The starting design was a 117-residue nanobody directed at a bacterial sulfurtransferase of the TusA family, and it lay against the target with framework residues as well as its CDR loops. All structures and binding effects described here were computed, and none was measured.

Target sequence: MNADKTLDCVGLYCPMPIVKTAAKIKEMKPGEVLEVVADDKGIKLDMPAWCKSTGNECLGIEESGGEYKVYVKKK

Starting nanobody sequence: EVQLVESGGGLVQPGGSLTLSCAASGFTIDNDVLAWYRQAPGKKRELVAFILSDGDTFYMDSVKGRFTISRDNAKNSVYLQMNSLRAEDTAVYYCAADDEETGPQSWGQGTLVTVSS

Modelled complex:
């Protein structure tokens, strides 16, 4: 999936991928897509929940080889 | 030695309130992200809330409007005010600290909250 920005969170445990996403989203424009790369499986539950709570859109999660790519669209 | 020590857990009726505290020692929390997690018996640990070094906060939907996270850098502590408690809030609650730039993570031992009628 295409993204405007990428954030590398491999090696970080929850909540750090969510924290870094929140900080990065503040500097993005509405409609831009952030790719968040992580290897903590907790992101599969936490990121969709964070998006729902903040009004951002979780476009999808791609999984491969123990890594997760989560796509977040800024509202 | 770097330590986080949670306290304030206990038995409470549904609809009740508790305040959890987490005191840090061996480091200062000034530049850290602070978070509360919980783990119910037989469940995976889940994020509850976090607070950034600038004071900005976030809450998961399951607790939003009922729980409040705060930090007191002068006391090197983070707090979780829990209101309108429900049976599903029963869990061991853990605080965690992460440096926003370097990312080392510290965890406490947990404090048990039981919500039972």
């Amino acid at each position: 999936m295409n993204a405007d920005k990428t954030l590398d969170c491999v090696g970080l445990y929850c909540p750090m991928p969510i924290v870094k996403t929140a900080a990065k989203i503040k500097e993005m424009k509405p409609g831009e897509v952030l790719e968040v790369v992580a290897d903590d499986k907790g992101i599969k539950l936490d990121m969709p929940a964070w998006c729902k709570s903040t009004g951002n859109e979780c476009l999808g999660i791609e999984e491969s080889g123990g890594e997760y790519k989560v796509y977040v669209k800024k509202k | 030695e770097v330590q986080l020590v949670e306290s304030g857990g206990g038995l409470v009726q549904p609809g009740g309130s508790l305040t959890l505290s987490c005191a840090a020692s061996g480091f200062t929390i000034d530049n850290d992200v602070l978070a509360w997690y919980r783990q119910a018996p037989g469940k995976k640990r889940e994020l509850v809330a976090f607070i950034l070094s600038d004071g900005d906060t976030f809450y998961m939907d399951s607790v939003k409007g009922r729980f409040t996270i705060s930090r007191d850098n002068a006391k090197n502590s983070v707090y979780l005010q829990m209101n309108s408690l429900r049976a599903e809030d029963t869990a061991v609650y853990y605080c965690a600290a992460d440096d926003e730039e370097t990312g080392p993570q510290s965890w406490g031992q947990g404090t048990l909250v039981t919500v039972s009628s």

With residues numbered sequentially along each chain, the nanobody's A35, Y37 and L47 surrounded target P15, while its V33, F50 and L52 covered target V19. Nanobody F58 rested on W50, S53 and T54 of a target helix, and D98 of CDR3 met target M16. Polar contacts included a salt bridge from nanobody D56 to target K26, and hydrogen bonds from framework D61 and K64 to target S53. This design served as the first lead.

The mutant D56→E, in CDR2, was predicted to bind about as well as the starting design. Glutamate kept the salt bridge to target K26 and, being one methylene longer, also lay against that lysine. The extra contact brought no evident advantage, and the lead was unchanged.

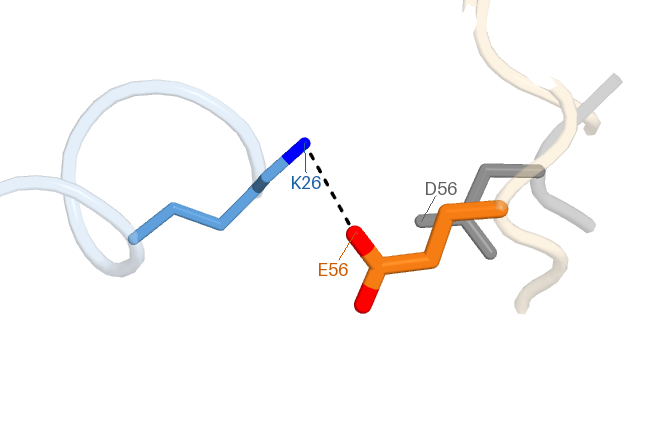
D56→E beside target K26, with the old side chain in gray, the new one in orange and the target in blue. Here and below, any dashes link polar atoms that lie close in one sampled model; the discussion ignores those that don't recur across predictions.

In CDR1, D30→E was predicted to be neutral and was not kept. The aspartate had no consistent contact with the target, and the mutant could not be placed reliably, so no structural explanation could be drawn.

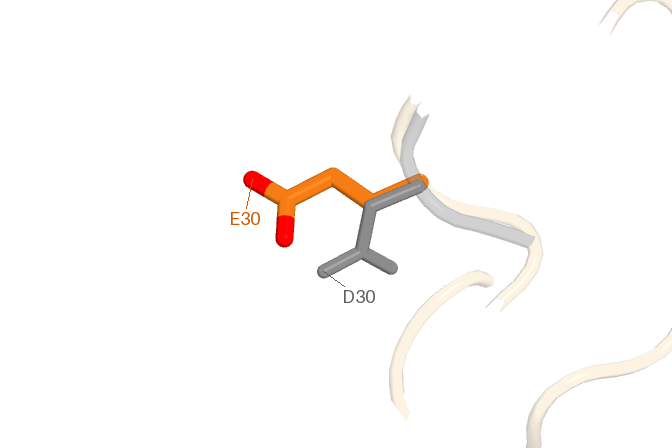
D30→E, overlaid on the earlier design's pose, with no target residue near enough to show.

The CDR2 replacement F50→Y was predicted to be beneficial, and this mutant became the current lead. Phenylalanine had touched target I18 and V19, whereas tyrosine touched P15 and V19, and nanobody Q105 gained a contact with target Y13. Tyrosine retains an aromatic face suited to this nonpolar patch. Its hydroxyl had no identified hydrogen-bond partner on the target, but may have altered how the ring sat.

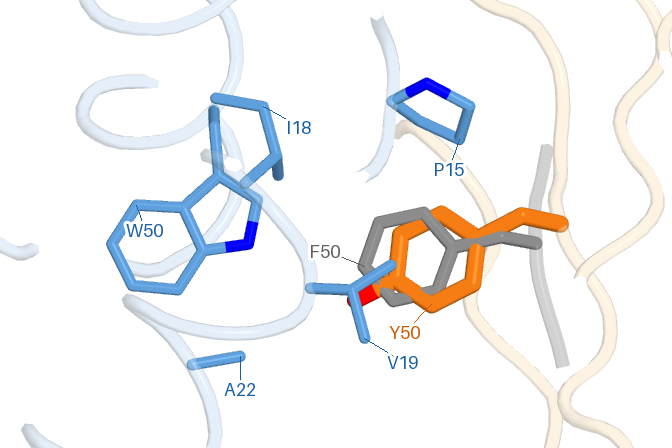
F50→Y among target P15, I18, V19, A22 and W50.

Y59→F, also in CDR2, left predicted binding essentially unchanged and was set aside. Tyrosine had only grazed target S53, and phenylalanine made no lasting contact, which suggested that the hydroxyl contributed little here.

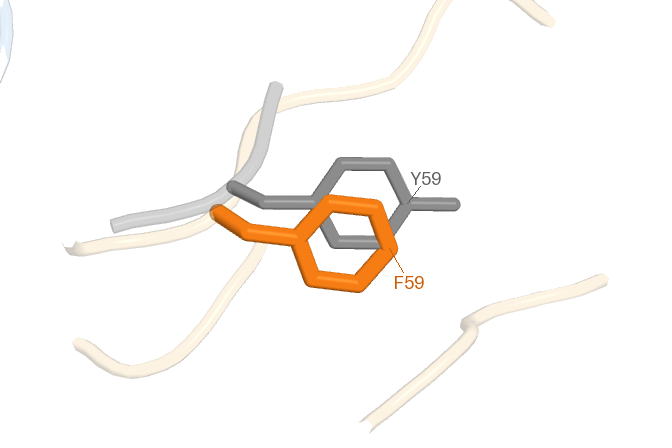
Y59→F, with no target residue close enough to be drawn.

With D98→I in CDR3, the nanobody was predicted to bind more tightly. Aspartate had reached only target M16, while isoleucine spanned C14, P15 and M16, and framework R45 formed a salt bridge with target D46. Burying a carboxylate against nonpolar side chains is costly, so an uncharged residue plausibly suited this site better. The replacement joined F50→Y in the current lead.

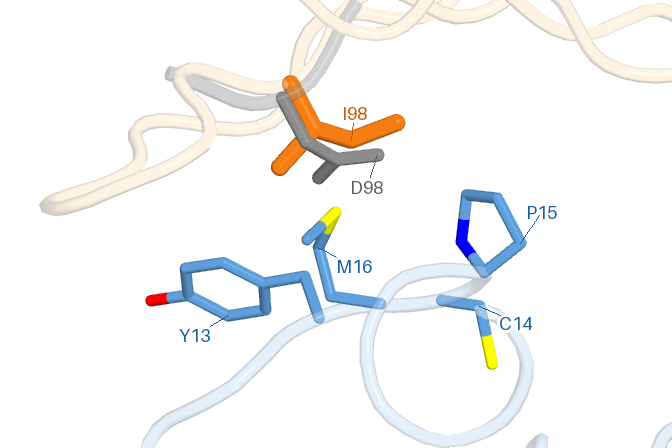
D98→I against target Y13, C14, P15 and M16.

The reversion Y50→F was predicted to be strongly deleterious and was rejected. In the current lead the tyrosine lay on target V19, but with phenylalanine the complex had no dependable arrangement. The hydroxyl thus appeared to matter, although the contacts could not show how.

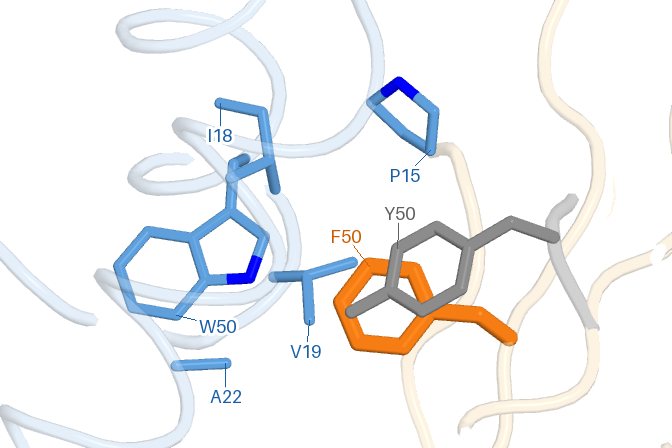
Y50→F with target P15, I18, V19, A22 and W50.

The double mutant G55→L/I98→N was predicted to bind much like the current lead, which was retained. Position 55 in CDR2 stayed off the target with either residue. Asparagine at 98 kept target M16 but gave up C14 and P15. Elsewhere, nanobody Y37 and F58 gained contacts, while its K44, R45 and E100 lost some. Unless the leucine compensated, position 98 seemed to accept a neutral polar side chain.

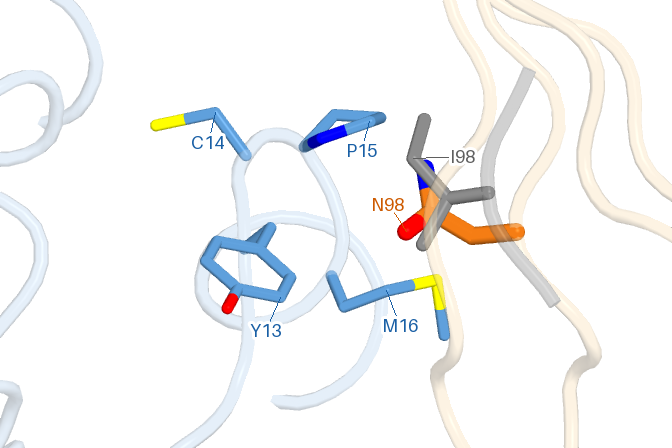
I98→N beside target Y13, C14, P15 and M16.

Introduced into the current lead, D56→E was again predicted to be neutral and was not adopted. Here the aspartate no longer held target K26 steadily. Glutamate restored that salt bridge, but the one between nanobody R45 and target D46 disappeared, and the two changes may have offset each other.

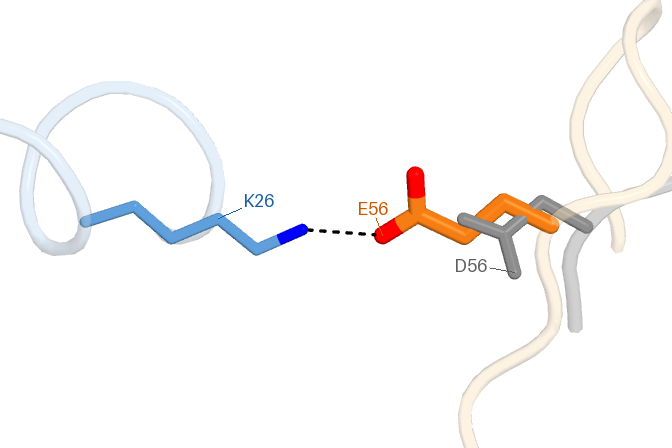
D56→E and target K26.

Combining D32→H/D56→E made no appreciable difference to predicted binding, and the lead stood. Neither aspartate nor histidine at CDR1 position 32 engaged the target. Nanobody E56 again paired with target K26 as R45 lost target D46, and nanobody E100 slipped off target M16. The histidine appeared to add little to the glutamate alone.

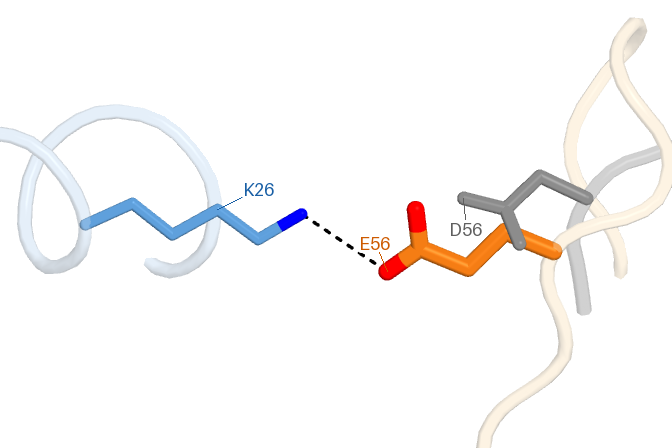
The D56→E replacement of the double mutant, next to target K26.

The CDR2 mutant F58→Y was predicted to bind more weakly, so phenylalanine stayed. The ring remained on target W50 but exchanged T54 for S53. Framework Y37 and R45 lost their hydrogen bond and salt bridge to target D46, and framework M60 left target A49. The added hydroxyl may have fitted poorly against this helix and disturbed the neighboring framework contacts.

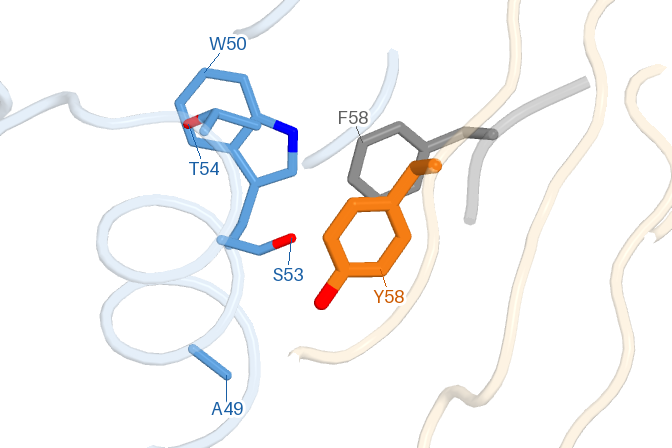
F58→Y against target A49, W50, S53 and T54.

For Y50→F/D56→E/P104→E, the prediction was much weaker binding, and the mutant was discarded. Of the original residues, only Y50 had a stable target contact, with V19, and the mutant gave no trustworthy binding geometry. Y50→F alone had produced a large loss, so the effect of replacing the CDR3 proline could not be separated.

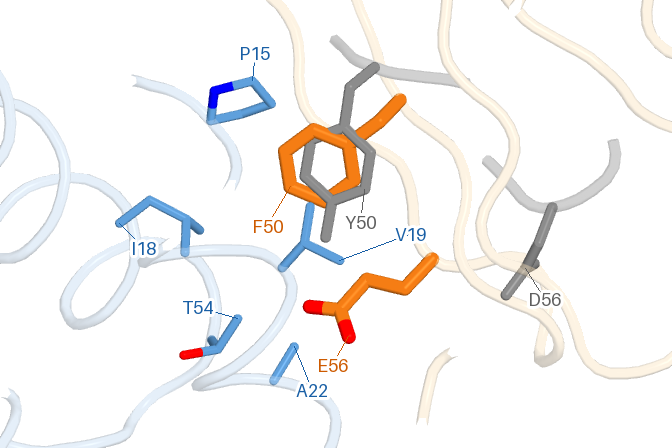
Y50→F and D56→E with target P15, I18, V19, A22 and T54.

Three CDR2 replacements, L52→T/G55→L/D56→E, were together predicted to be beneficial, and all passed into the current lead. The smaller threonine only brushed target V19, on which leucine had rested, and nanobody V33 took up contact with that valine. Nanobody L55 remained off the target, while E56 bridged to target K26. Framework L47 reached target D46 as R45 released it, nanobody F58 moved from target T54 to S53, and framework M60 lost target A49. The interface may have settled around the smaller residue at 52, but no single replacement could be credited.

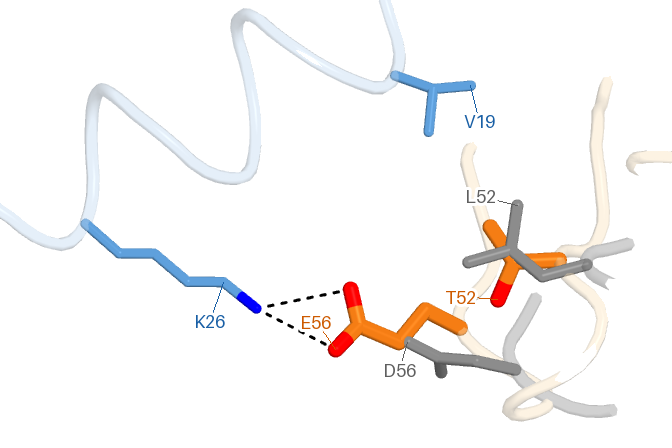
L52→T and D56→E with target V19 and K26.

On its own, I98→N was predicted to be neutral, and isoleucine was retained. Asparagine again touched only M16 of the target, while framework Y37 picked up target P15. Because asparagine resembles aspartate in size but lacks its charge, the earlier gain at this position may have owed more to removing the charge than to isoleucine's wider contact.

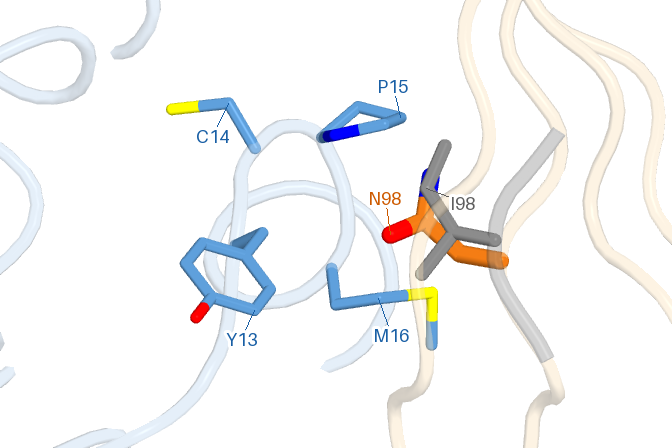
I98→N near target Y13, C14, P15 and M16.

At the same position, I98→G was predicted to weaken binding greatly and was not kept. Lacking a side chain, glycine lost the contacts with target C14, P15 and M16. Nanobody L47 also left target D46, and hydrogen bonds from nanobody Y59 and K64 to target S53 were lost, although the backbone of nanobody D61 gained one. An unfilled space, perhaps with a more flexible CDR3, was a plausible cause.

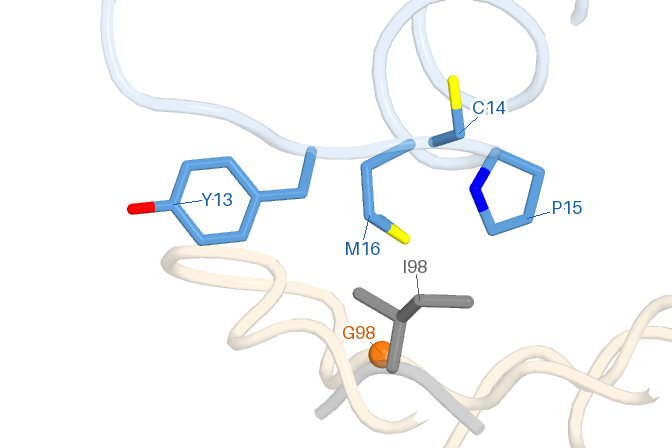
I98→G beside target Y13, C14, P15 and M16.

The CDR3 mutant E100→V/P104→L was predicted to bind far more weakly, leaving the lead as it was. Valine touched target M16 as glutamate had, and leucine lost only the proline's glancing contact with target Y13. These small differences did not explain the result. Loss of the charge or of proline's backbone restraint might have affected the loop.

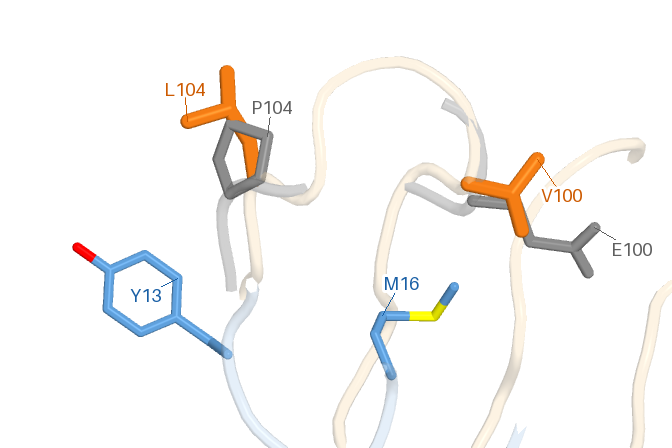
E100→V and P104→L with target Y13 and M16.

Y50→F/Y59→K/P104→G was predicted to be highly deleterious and was dropped. Phenylalanine added target I18 to the P15 and V19 contacts of tyrosine, but lysine at 59 lost a backbone hydrogen bond to target S53, and glycine no longer skimmed target Y13. Hydrogen bonds from nanobody K64 to target S53 and from nanobody Q105 to the backbone of target C14 also vanished. The reversion at 50 could have sufficed, so the other replacements' effects remained uncertain.

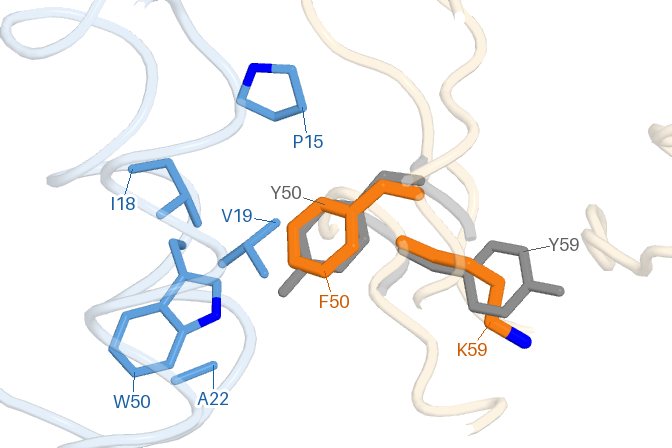
Y50→F and Y59→K with target P15, I18, V19, A22 and W50.

The mutant E56→D/I98→T/G103→L was predicted to bind more weakly than the current lead and was not pursued. Aspartate preserved the salt bridge to target K26, while threonine kept only target M16 of isoleucine's partners. Leucine in CDR3 lay against target Y13, which glycine had scarcely reached, and nanobody E100 gained contact with target L12 and a salt bridge to target K20. The loss occurred despite these additions and could not be assigned to one replacement.

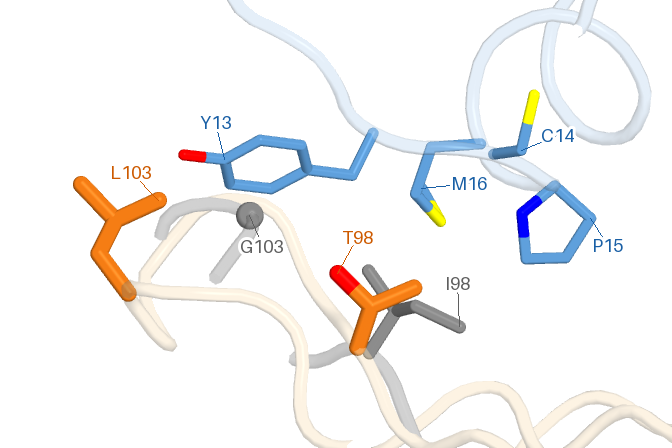
I98→T and G103→L with target Y13, C14, P15 and M16.

When Y50→F was made alone in the current lead, predicted binding was again far weaker, and tyrosine was retained. The ring stayed on target V19 but shifted from P15 to I18. Framework Y37 moved from target D46 to C14 and P15, and framework L47 also left D46. Nanobody Y59 lost its hydrogen bond to target S53, although framework M60 regained target A49. The hydroxyl therefore seemed to influence the seating of the wider binding face.

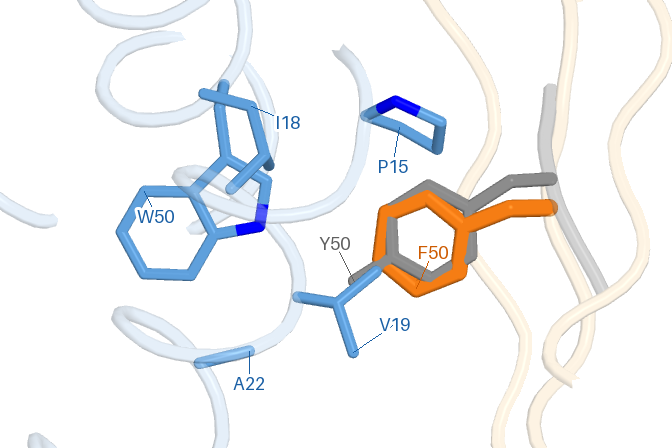
Y50→F among target P15, I18, V19, A22 and W50.

The pair D32→H/Y59→F was predicted to tighten binding, and this mutant became the current lead. Position 32 had no steady target contact before or after. Phenylalanine at 59 kept the hydrogen bond to target S53, which came from the backbone and needed no hydroxyl. Each replacement had appeared earlier in a neutral mutant, and the contacts did not account for their joint benefit.

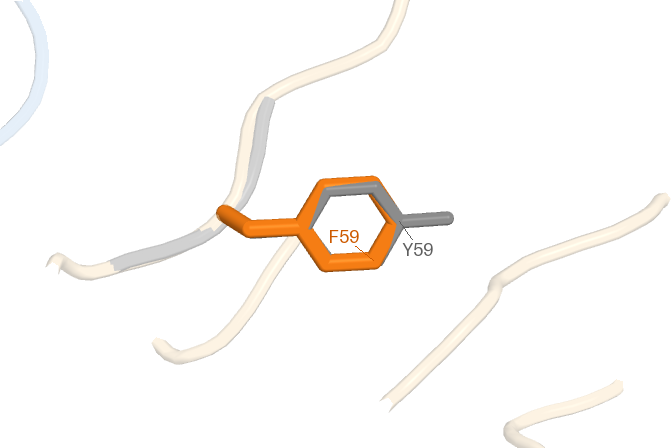
The Y59→F replacement of the double mutant, with no target residue near enough to show.

The best design overall thus carried D32→H/F50→Y/L52→T/G55→L/D56→E/Y59→F/D98→I. It was predicted to bind far more tightly than the starting nanobody, and its interface was modelled with confidence.

Final nanobody sequence: EVQLVESGGGLVQPGGSLTLSCAASGFTIDNHVLAWYRQAPGKKRELVAYITSDLETFFMDSVKGRFTISRDNAKNSVYLQMNSLRAEDTAVYYCAAIDEETGPQSWGQGTLVTVSS

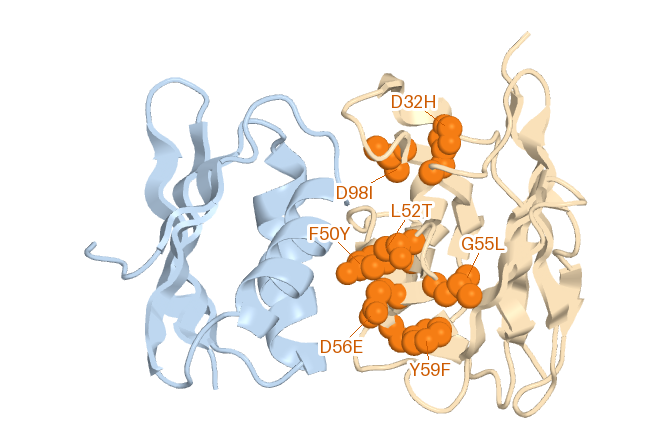
The whole final complex, with the target in pale blue, the nanobody in pale orange and the side chains that differ from the start as orange spheres.

Taken together, the predictions favored a binder that covered the target's nonpolar stretch from C14 to V19 and the helical surface around W50 and S53. On the nanobody, the clearest preference was for tyrosine at 50, over target P15, I18 and V19. Position 98 favored an uncharged side chain reaching target M16, with isoleucine and asparagine about equal, and position 58 favored phenylalanine against target W50. Around this core, the best design hydrogen-bonded through Y37 to target D46, through K64 and the F59 backbone to target S53, and through Q105 to the backbone of target C14. Glutamate at 56 paired with target K26, but accompanied a gain only alongside threonine at 52 and leucine at 55.

The predictions argued against phenylalanine at nanobody position 50, tyrosine at 58, and glycine or aspartate at 98. They also suggested leaving E100 and P104 of CDR3 intact, since every mutant that altered either was predicted to bind far more weakly, although neither was replaced alone.